Student: The target is a SKP1-like protein from land plants. What is its binding site like?

Tutor: It is mostly helical, with hydrophobic side chains among polar and charged ones, many of them acidic.

Student: Here is the target sequence: MAEQRVKLRSSDDEMFEVDEAVAFESQAVKNMIEDTGKDAVIPLPNVSSKILAKVIEYCKYHVDNQKQGEDKPPASEDEIKAWDADFVKVDQATLFDLILFNIKNDFTPEEEEEVRRENQWAFE

And here is the starting binder, a nanobody: EVQLVESGGGQVETGGSLRLSCQASGSLDDFDVIAWFRQRPGKEREFVATIIIGDGTPTYGSSVKGRFTISRDNAKSTVYLQMNSLKPEDTAVYYCYAFKFYGNSWGQGTQVTVSS

Modelled complex:
């Protein structure tokens, strides 16, 4: 089965190529693709490659482990919950960046920059 | 969609305490993290505290660390923010936020006013 691929560029110019289904698992990434067009490189100017890698890790896990009839059985609800709980066990700055990335639809670009600036203490 | 209802806000004197509650319409186990944000007058929303639902691990913003405590009661589907040693700069609308990586839910906010 052929799958559409999307190209993402982090704020530090790292390139990521992922399946469209994986990218669409993140609403924030989906919104950026819809604004830019999926045939272009989608810039994510407020997301470092470190954060984007974690975003992709999360999205891949859920796409791969929610599919049935592939090369392996789908993960149980308890396995997914345990994985999710472990995924967010990161330092405070990383967690804040993940949350901010996910809620981007609730802020304008200006508001997002100000929220990040106002919360610089989270990165110390 | 999950509804979040904050309560417990009000007016309190400097040095006082308040306890905020955030009740979810469903199980807390449906979320990865519950967080408190606040919006001070003339400012954007800022991060206050989180609790990882899977194991109860909290984190705190530096301006509230040592004064605020986040906790949960899964049976009541409620997350609490105990605010002690309140200062005028803690005056804000406090919002509960439920994080599931591919979704989000905000409460409508509860006002906290700390008088001098």
């Amino acid at each position: 089965m052929a799958e559409q691929r999307v190209k993402l560029r982090s704020s530090d110019d790292e390139m990521f190529e992922v399946d469209e289904a994986v990218a669409f698992e993140s609403q924030a990434v989906k919104n950026m693709i819809e604004d830019t067009g999926k045939d272009a490189v989608i810039p994510l100017p407020n997301v470092s490659s470190k954060i984007l890698a974690k975003v992709i890790e999360y999205c891949k896990y859920h796409v791969d482990n929610q599919k049935q009839g592939e090369d392996k059985p789908p993960a149980s609800e308890d396995e997914i919950k345990a994985w999710d709980a472990d995924f967010v066990k990161v330092d405070q700055a990383t967690l804040f960046d993940l949350i901010l990335f996910n809620i981007k639809n609730d802020f304008t670009p200006e508001e997002e920059e100000e929220v990040r600036r106002e919360n610089q203490w989270a990165f110390e | 969609e999950v509804q979040l209802v904050e309560s417990g806000g009000g007016q309190v004197e400097t040095g006082g305490s308040l306890r905020l509650s955030c009740q979810a319409s469903g199980s807390l186990d449906d979320f990865d993290v519950i967080a408190w944000f606040r919006q001070r007058p003339g400012k954007e929303r800022e991060f206050v505290a989180t609790i990882i639902i899977g194991d109860g691990t909290p984190t705190y913003g530096s301006s509230v660390k040592g004064r605020f405590t986040i906790s949960r009661d899964n049976a009541k589907s409620t997350v609490y923010l105990q605010m002690n040693s309140l200062k005028p700069e803690d005056t804000a609308v406090y919002y509960c936020y439920a994080f599931k990586f591919y979704g989000n839910s905000w409460g409508q906010g509860t006002q906290v006013t700390v008088s001098s």

Tutor: Numbering runs sequentially along each chain, not by an antibody scheme. All the structures and binding effects we discuss are predicted rather than measured.

Student: What does the first trial, Val33→Leu/Phe101→Met in the binder, do?

Tutor: It is expected to leave affinity about the same, so the starting design remains the current lead. In CDR1, Leu33 trades target Val88 for Leu95 and Ile99. In CDR3, Met101 still meets target Val55 and Tyr58 and adds the target's own Phe101, but loses a backbone hydrogen bond to target Asn102.

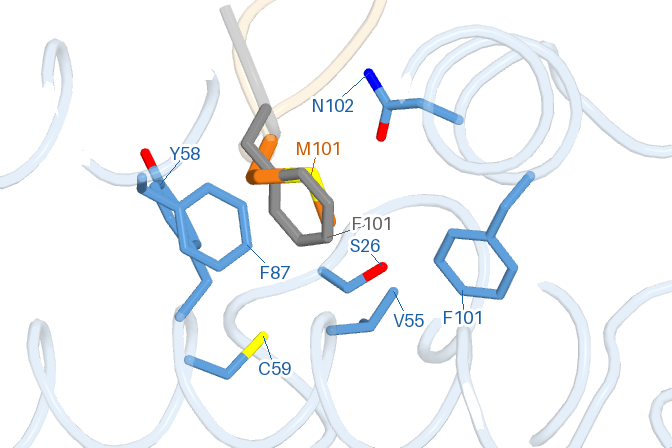
Phe101→Met is shown with the old side chain gray, the new one orange, and target residues including Val55, Tyr58 and Phe101 blue. Here and below, any dashes link polar atoms that lie close in one sampled model; a bond that most other predictions lack is treated as absent in the text.

Student: What about Phe101→Val/Tyr102→Arg?

Tutor: This pair is expected to enhance affinity and becomes the current lead. Val101 sits against target Tyr58 and Phe87, keeping the bond to Asn102. Arg102 gives up tyrosine's contact with target Tyr58 but bonds backbone to backbone with Gln27. Either mutation could be responsible.

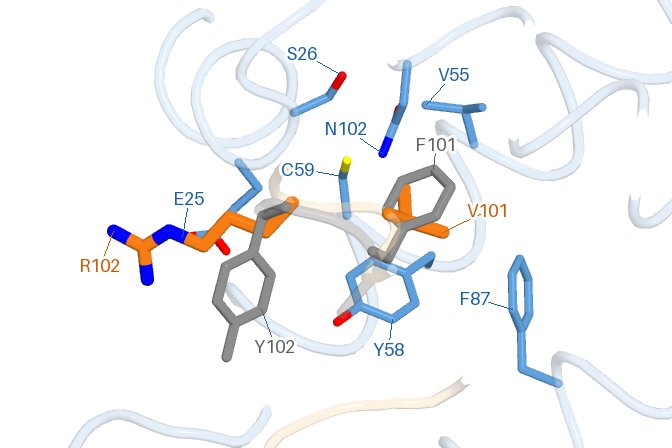
Phe101→Val/Tyr102→Arg is shown near target Glu25, Tyr58 and Phe87.

Student: And Val33→Trp?

Tutor: It is expected to hurt badly. Val33 rests against target Val88 and Leu95, where tryptophan may be too bulky, though the variant cannot be placed reliably enough to tell.

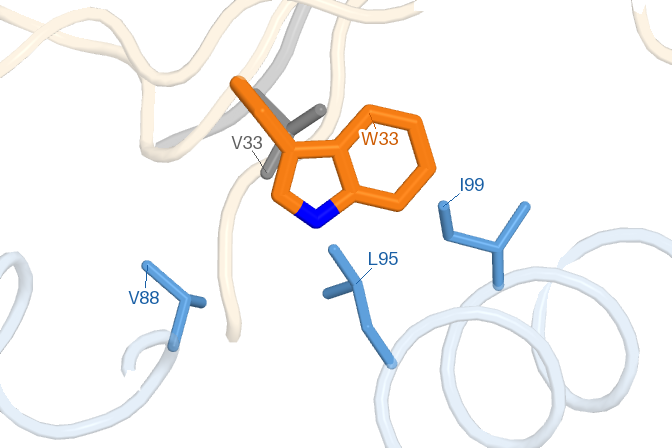
Val33→Trp is overlaid on the earlier pose beside target Val88, Leu95 and Ile99.

Student: How does Asp32→Gln fare?

Tutor: Predicted affinity hardly moves, and the current lead stands. Glutamine removes a CDR1 negative charge near target Asp84 and hydrogen-bonds to that residue's backbone. However, binder Lys100 loses its salt bridge to Asp84, perhaps cancelling the benefit.

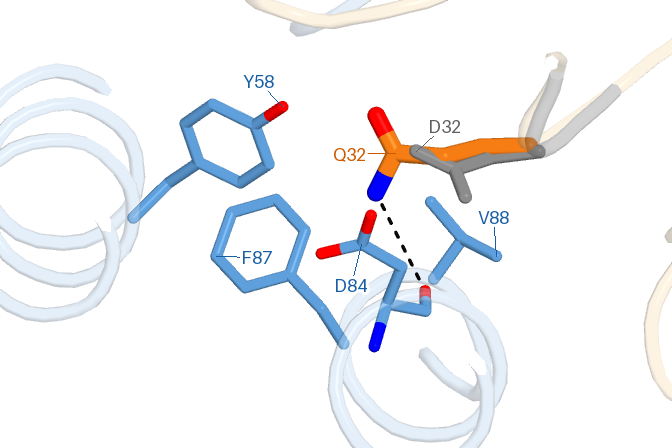
Asp32→Gln is shown beside target Asp84 and Val88.

Student: What happens with Tyr97→Trp/Phe99→Met?

Tutor: These CDR3 mutations are expected to reduce affinity. Trp97 touches target Ile99 and Ile103 just as tyrosine does, but Met99 lacks phenylalanine's contact with target Leu98. Binder Lys100 also loses its backbone bond to target Asn102. This trial alone cannot divide the blame.

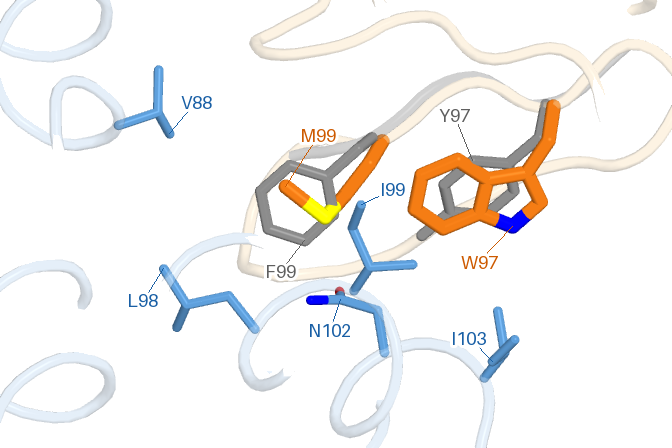
Tyr97→Trp/Phe99→Met is shown with target Leu98, Ile99 and Ile103.

Student: And Lys100→Ser/Val101→Leu?

Tutor: No real change is expected, so neither is kept. Ser100 gives up the salt bridge to target Asp84. Leu101 adds contact with target Val55 and takes over the backbone bond to Gln27 from binder Arg102. Gains and losses may balance.

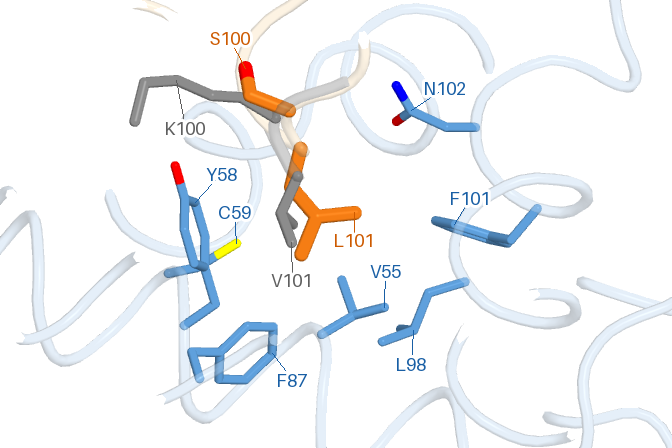
Lys100→Ser/Val101→Leu is shown near target Val55, Tyr58 and Phe87.

Student: What does Phe99→Lys/Arg102→Met do?

Tutor: It is expected to reduce affinity sharply. No trustworthy pose emerges, so the new contacts are unknown. Putting a charge where Phe99 meets target Leu98 and Ile99 is plausibly costly, but losing arginine may matter too.

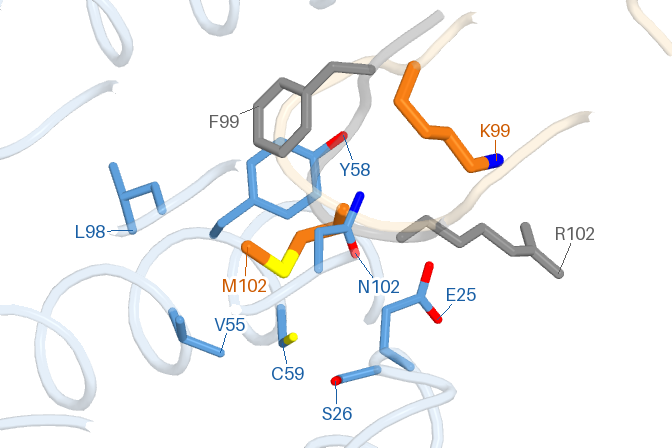
Phe99→Lys/Arg102→Met is shown with target Glu25, Tyr58 and Leu98.

Student: What about Ile52→Leu, in CDR2?

Tutor: That is expected to help, and it joins the current lead. Isoleucine only grazes target Val88, whereas leucine settles against it, perhaps because it branches farther from the backbone. Elsewhere, binder Arg102 gains a hydrogen bond to target His62.

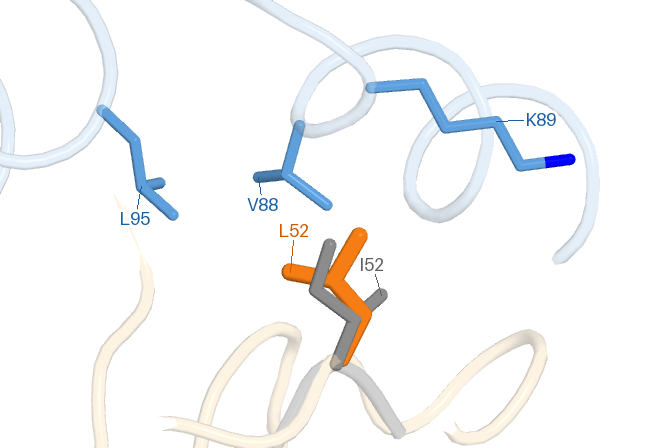
Ile52→Leu is shown beside target Val88, Lys89 and Leu95.

Student: And Thr59→Arg/Tyr97→Gly?

Tutor: Together they are expected to hurt severely. In CDR2, Arg59 keeps threonine's contact with target Gln92, but Gly97 has no side chain to cover target Ile99 and Ile103. That lost hydrophobic packing is the likelier cause, though it is not tested separately.

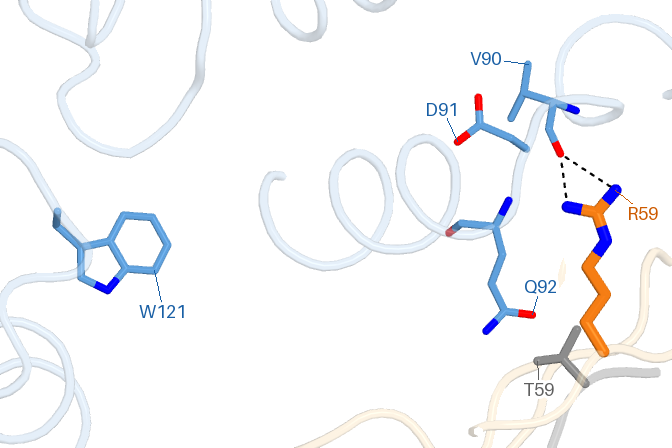
Thr59→Arg is shown near target Gln92 and Trp121.

Student: How about Arg102→Ala/Asn104→Ile?

Tutor: The pair is expected to reduce affinity. Ala102 keeps the backbone bond to target Gln27 and touches Tyr58, but cannot reproduce arginine's salt bridge to target Glu25 or hydrogen bond to His62. Ile104 adds contact with target Ile103, apparently too little to compensate.

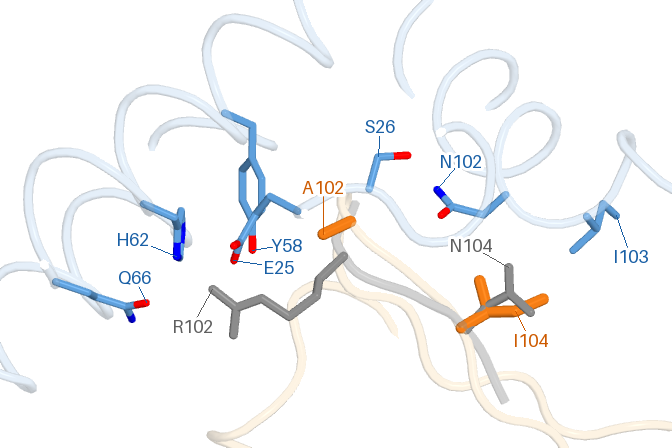
Arg102→Ala/Asn104→Ile is shown with target Glu25, His62 and Ile103.

Student: What comes of Asp32→Gln/Tyr97→Phe?

Tutor: This combination is expected to enhance affinity, and both mutations enter the current lead. Gln32 again bonds to the backbone of target Asp84, at the cost of binder Lys100's salt bridge, while binder Asp30 gains one with target Lys81. Phe97 still covers target Ile99 and Ile103, and shedding the hydroxyl may suit those nonpolar neighbours. Gln32 alone makes little difference in the earlier trial, which points toward Phe97 or the combination.

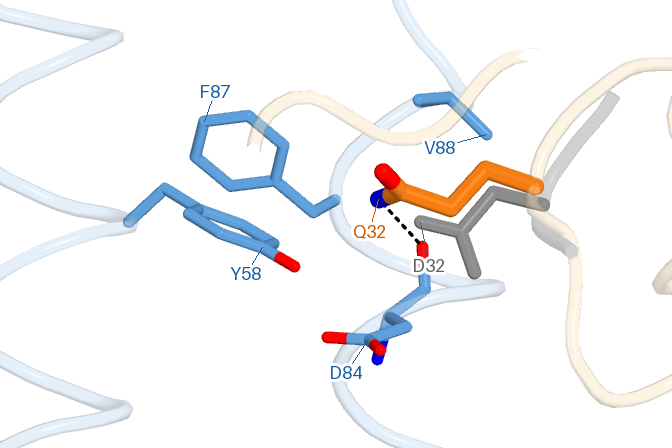
Asp32→Gln is shown with target Asp84, Phe87 and Val88.

Student: And Phe99→Met by itself?

Tutor: It is expected to hurt. Methionine retains target Ile99 and Asn102 but again misses Leu98, suggesting that the broad ring fills this spot better than a flexible chain.

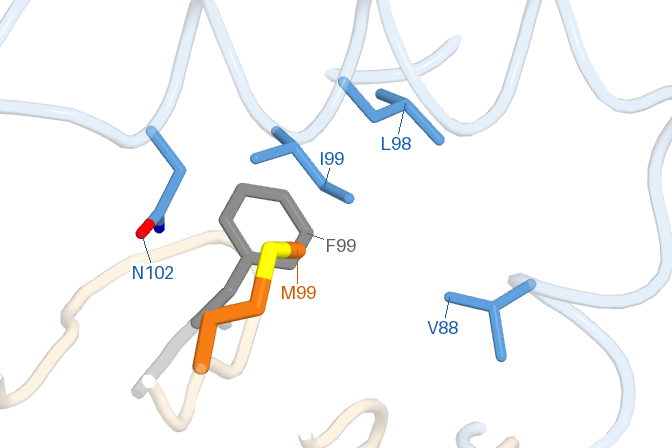
Phe99→Met is shown beside target Leu98, Ile99 and Asn102.

Student: What about Ile53→Thr/Gly103→Arg?

Tutor: Affinity is expected to hold steady, and the current lead stays. Neither residue at CDR2 position 53 makes lasting contact with the target. Arg103, like glycine, only brushes target Gln27 and Asn102.

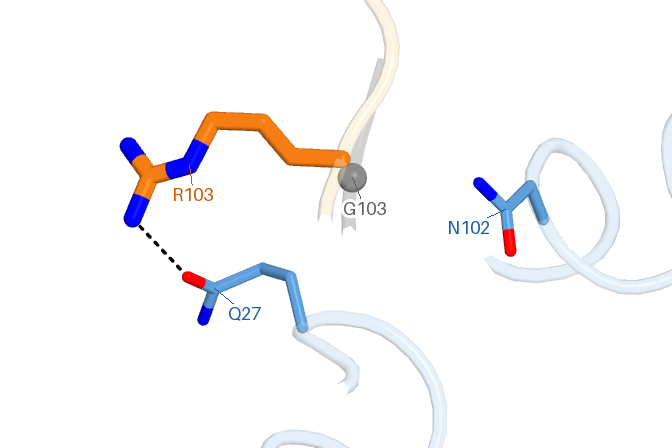
Gly103→Arg is shown near target Gln27 and Asn102.

Student: And Asp29→Ser, in CDR1?

Tutor: The predicted effect is neutral, so it is not adopted. A hydrogen bond replaces the salt bridge to target Lys81 while the packing persists, suggesting that this charge is dispensable.

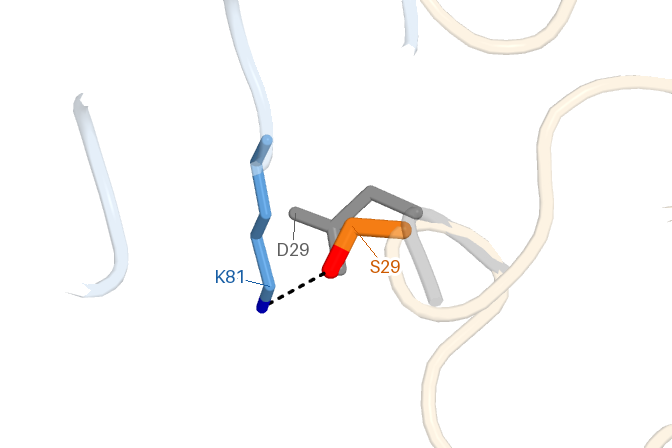
Asp29→Ser is shown beside target Lys81.

Student: How does Val101→Tyr fare?

Tutor: It is expected to reduce affinity greatly. Tyrosine touches target Tyr58 and makes a backbone hydrogen bond to it, but loses target Val55, Phe87 and the bond to Asn102 as the binder shifts. Phenylalanine is accommodated here in the starting design, so the hydroxyl or the changed surroundings may matter as well as size.

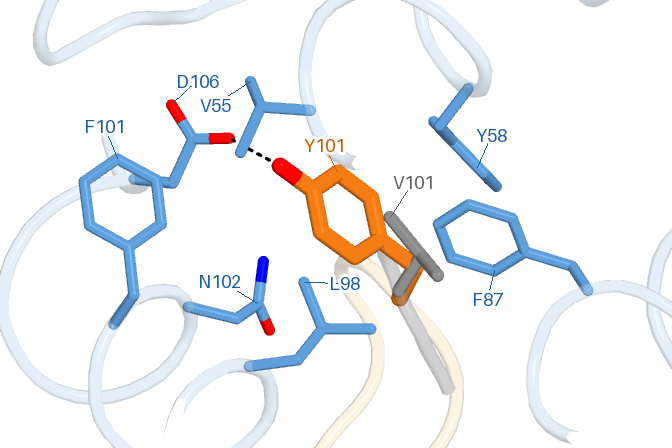
Val101→Tyr is shown near target Val55, Tyr58 and Phe87, with the old binder overlaid on the new pose.

Student: What does Arg102→Tyr/Asn104→Ser do?

Tutor: It is expected to hurt a great deal. Tyr102 hydrogen-bonds to target Glu25 and lies against Tyr58 and His62, but arginine's salt bridge and its bonds to target Gln27 and His62 disappear. Binder position 104 makes little contact either way, so losing arginine is the more plausible cause.

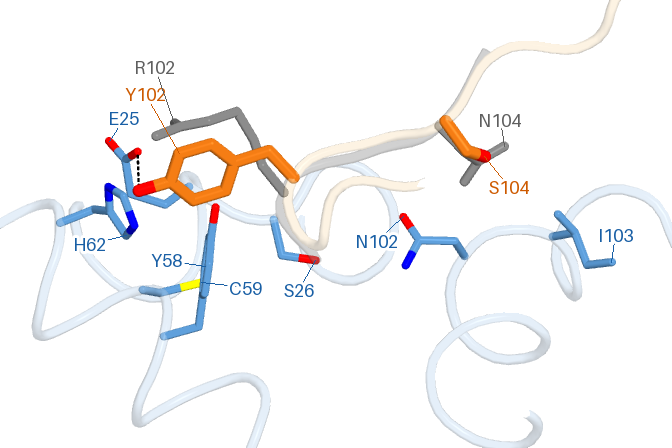
Arg102→Tyr/Asn104→Ser is shown with target Glu25, Tyr58 and His62.

Student: And Gly103→Thr?

Tutor: This mutation is expected to reduce affinity steeply. Threonine only skims target Asn102, and elsewhere binder Arg102 loses its packing against target Tyr58. The contacts don't explain so large an effect. Since arginine is tolerated here, threonine's branching next to the backbone may strain the loop.

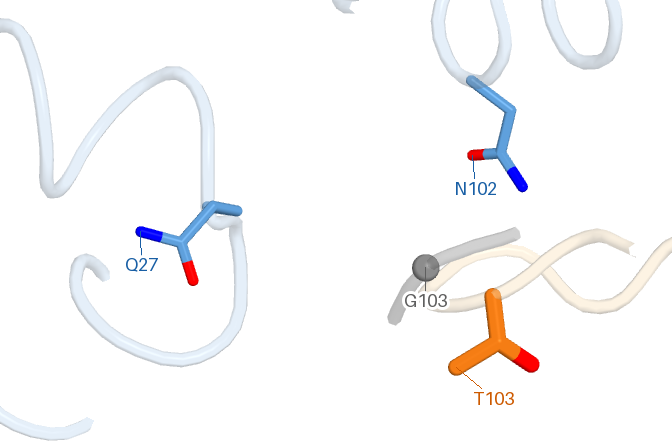
Gly103→Thr is shown near target Gln27 and Asn102.

Student: What about Asp29→Ser/Ile34→Met?

Tutor: Little change is expected, and neither is carried forward. Ser29 again swaps the salt bridge to target Lys81 for a hydrogen bond, while CDR1 position 34 has no consistent target contact before or after.

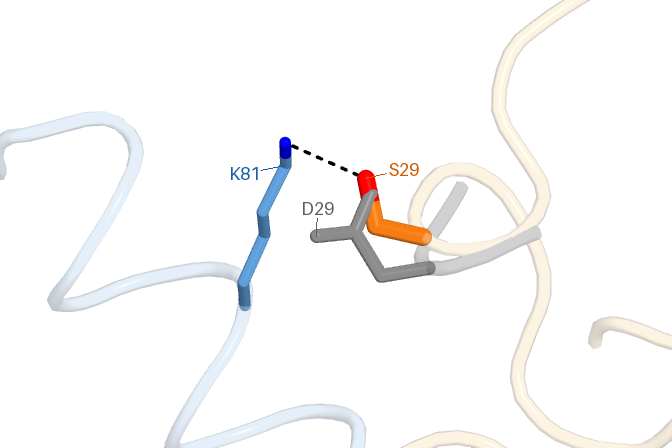
Asp29→Ser is shown with target Lys81.

Student: Which design is best overall?

Tutor: The one carrying Asp32→Gln/Ile52→Leu/Tyr97→Phe/Phe101→Val/Tyr102→Arg. Together these mutations are expected to enhance affinity greatly over the start, and the interface is predicted with confidence.

Its sequence is: EVQLVESGGGQVETGGSLRLSCQASGSLDDFQVIAWFRQRPGKEREFVATILIGDGTPTYGSSVKGRFTISRDNAKSTVYLQMNSLKPEDTAVYYCFAFKVRGNSWGQGTQVTVSS

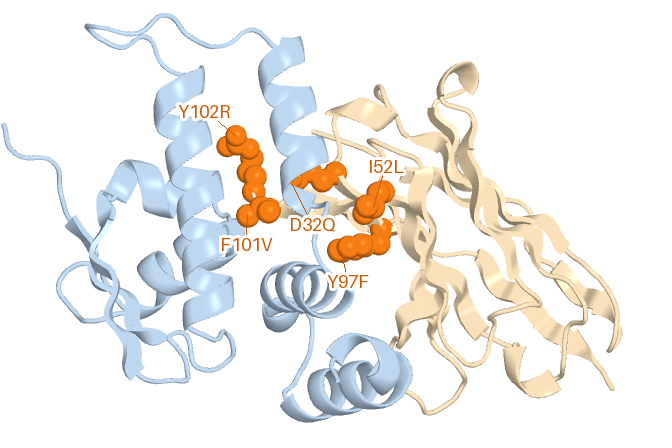
The whole final complex is shown with the target pale blue, the binder pale orange, and side chains that differ from the start as orange spheres.

Student: So what does this target want from a binder?

Tutor: The predictions favor a well-fitted hydrophobic CDR3 with polar bonds alongside. That means Phe97 over target Ile99 and Ile103, Phe99 reaching target Leu98, and an aliphatic side chain such as valine or leucine at binder position 101 against target Val55, Tyr58 and Phe87. Next to these, Arg102 engages target Glu25, Gln27 and His62, and the loop's backbone bonds to target Asn102.

Outside CDR3, they favor Leu52 near target Val88 and accept neutral Gln32 beside target Asp84. The binder's framework residues Phe37, Phe47 and Trp106 add packing, though no trial tests them, and its positions 29, 34 and 53 appear tolerant.

In the binder, the predictions argue against tryptophan at 33, methionine at 99, tyrosine at 101 and threonine at 103. Paired mutations also suggest avoiding glycine at 97, a charge at 99 and the loss of arginine at 102.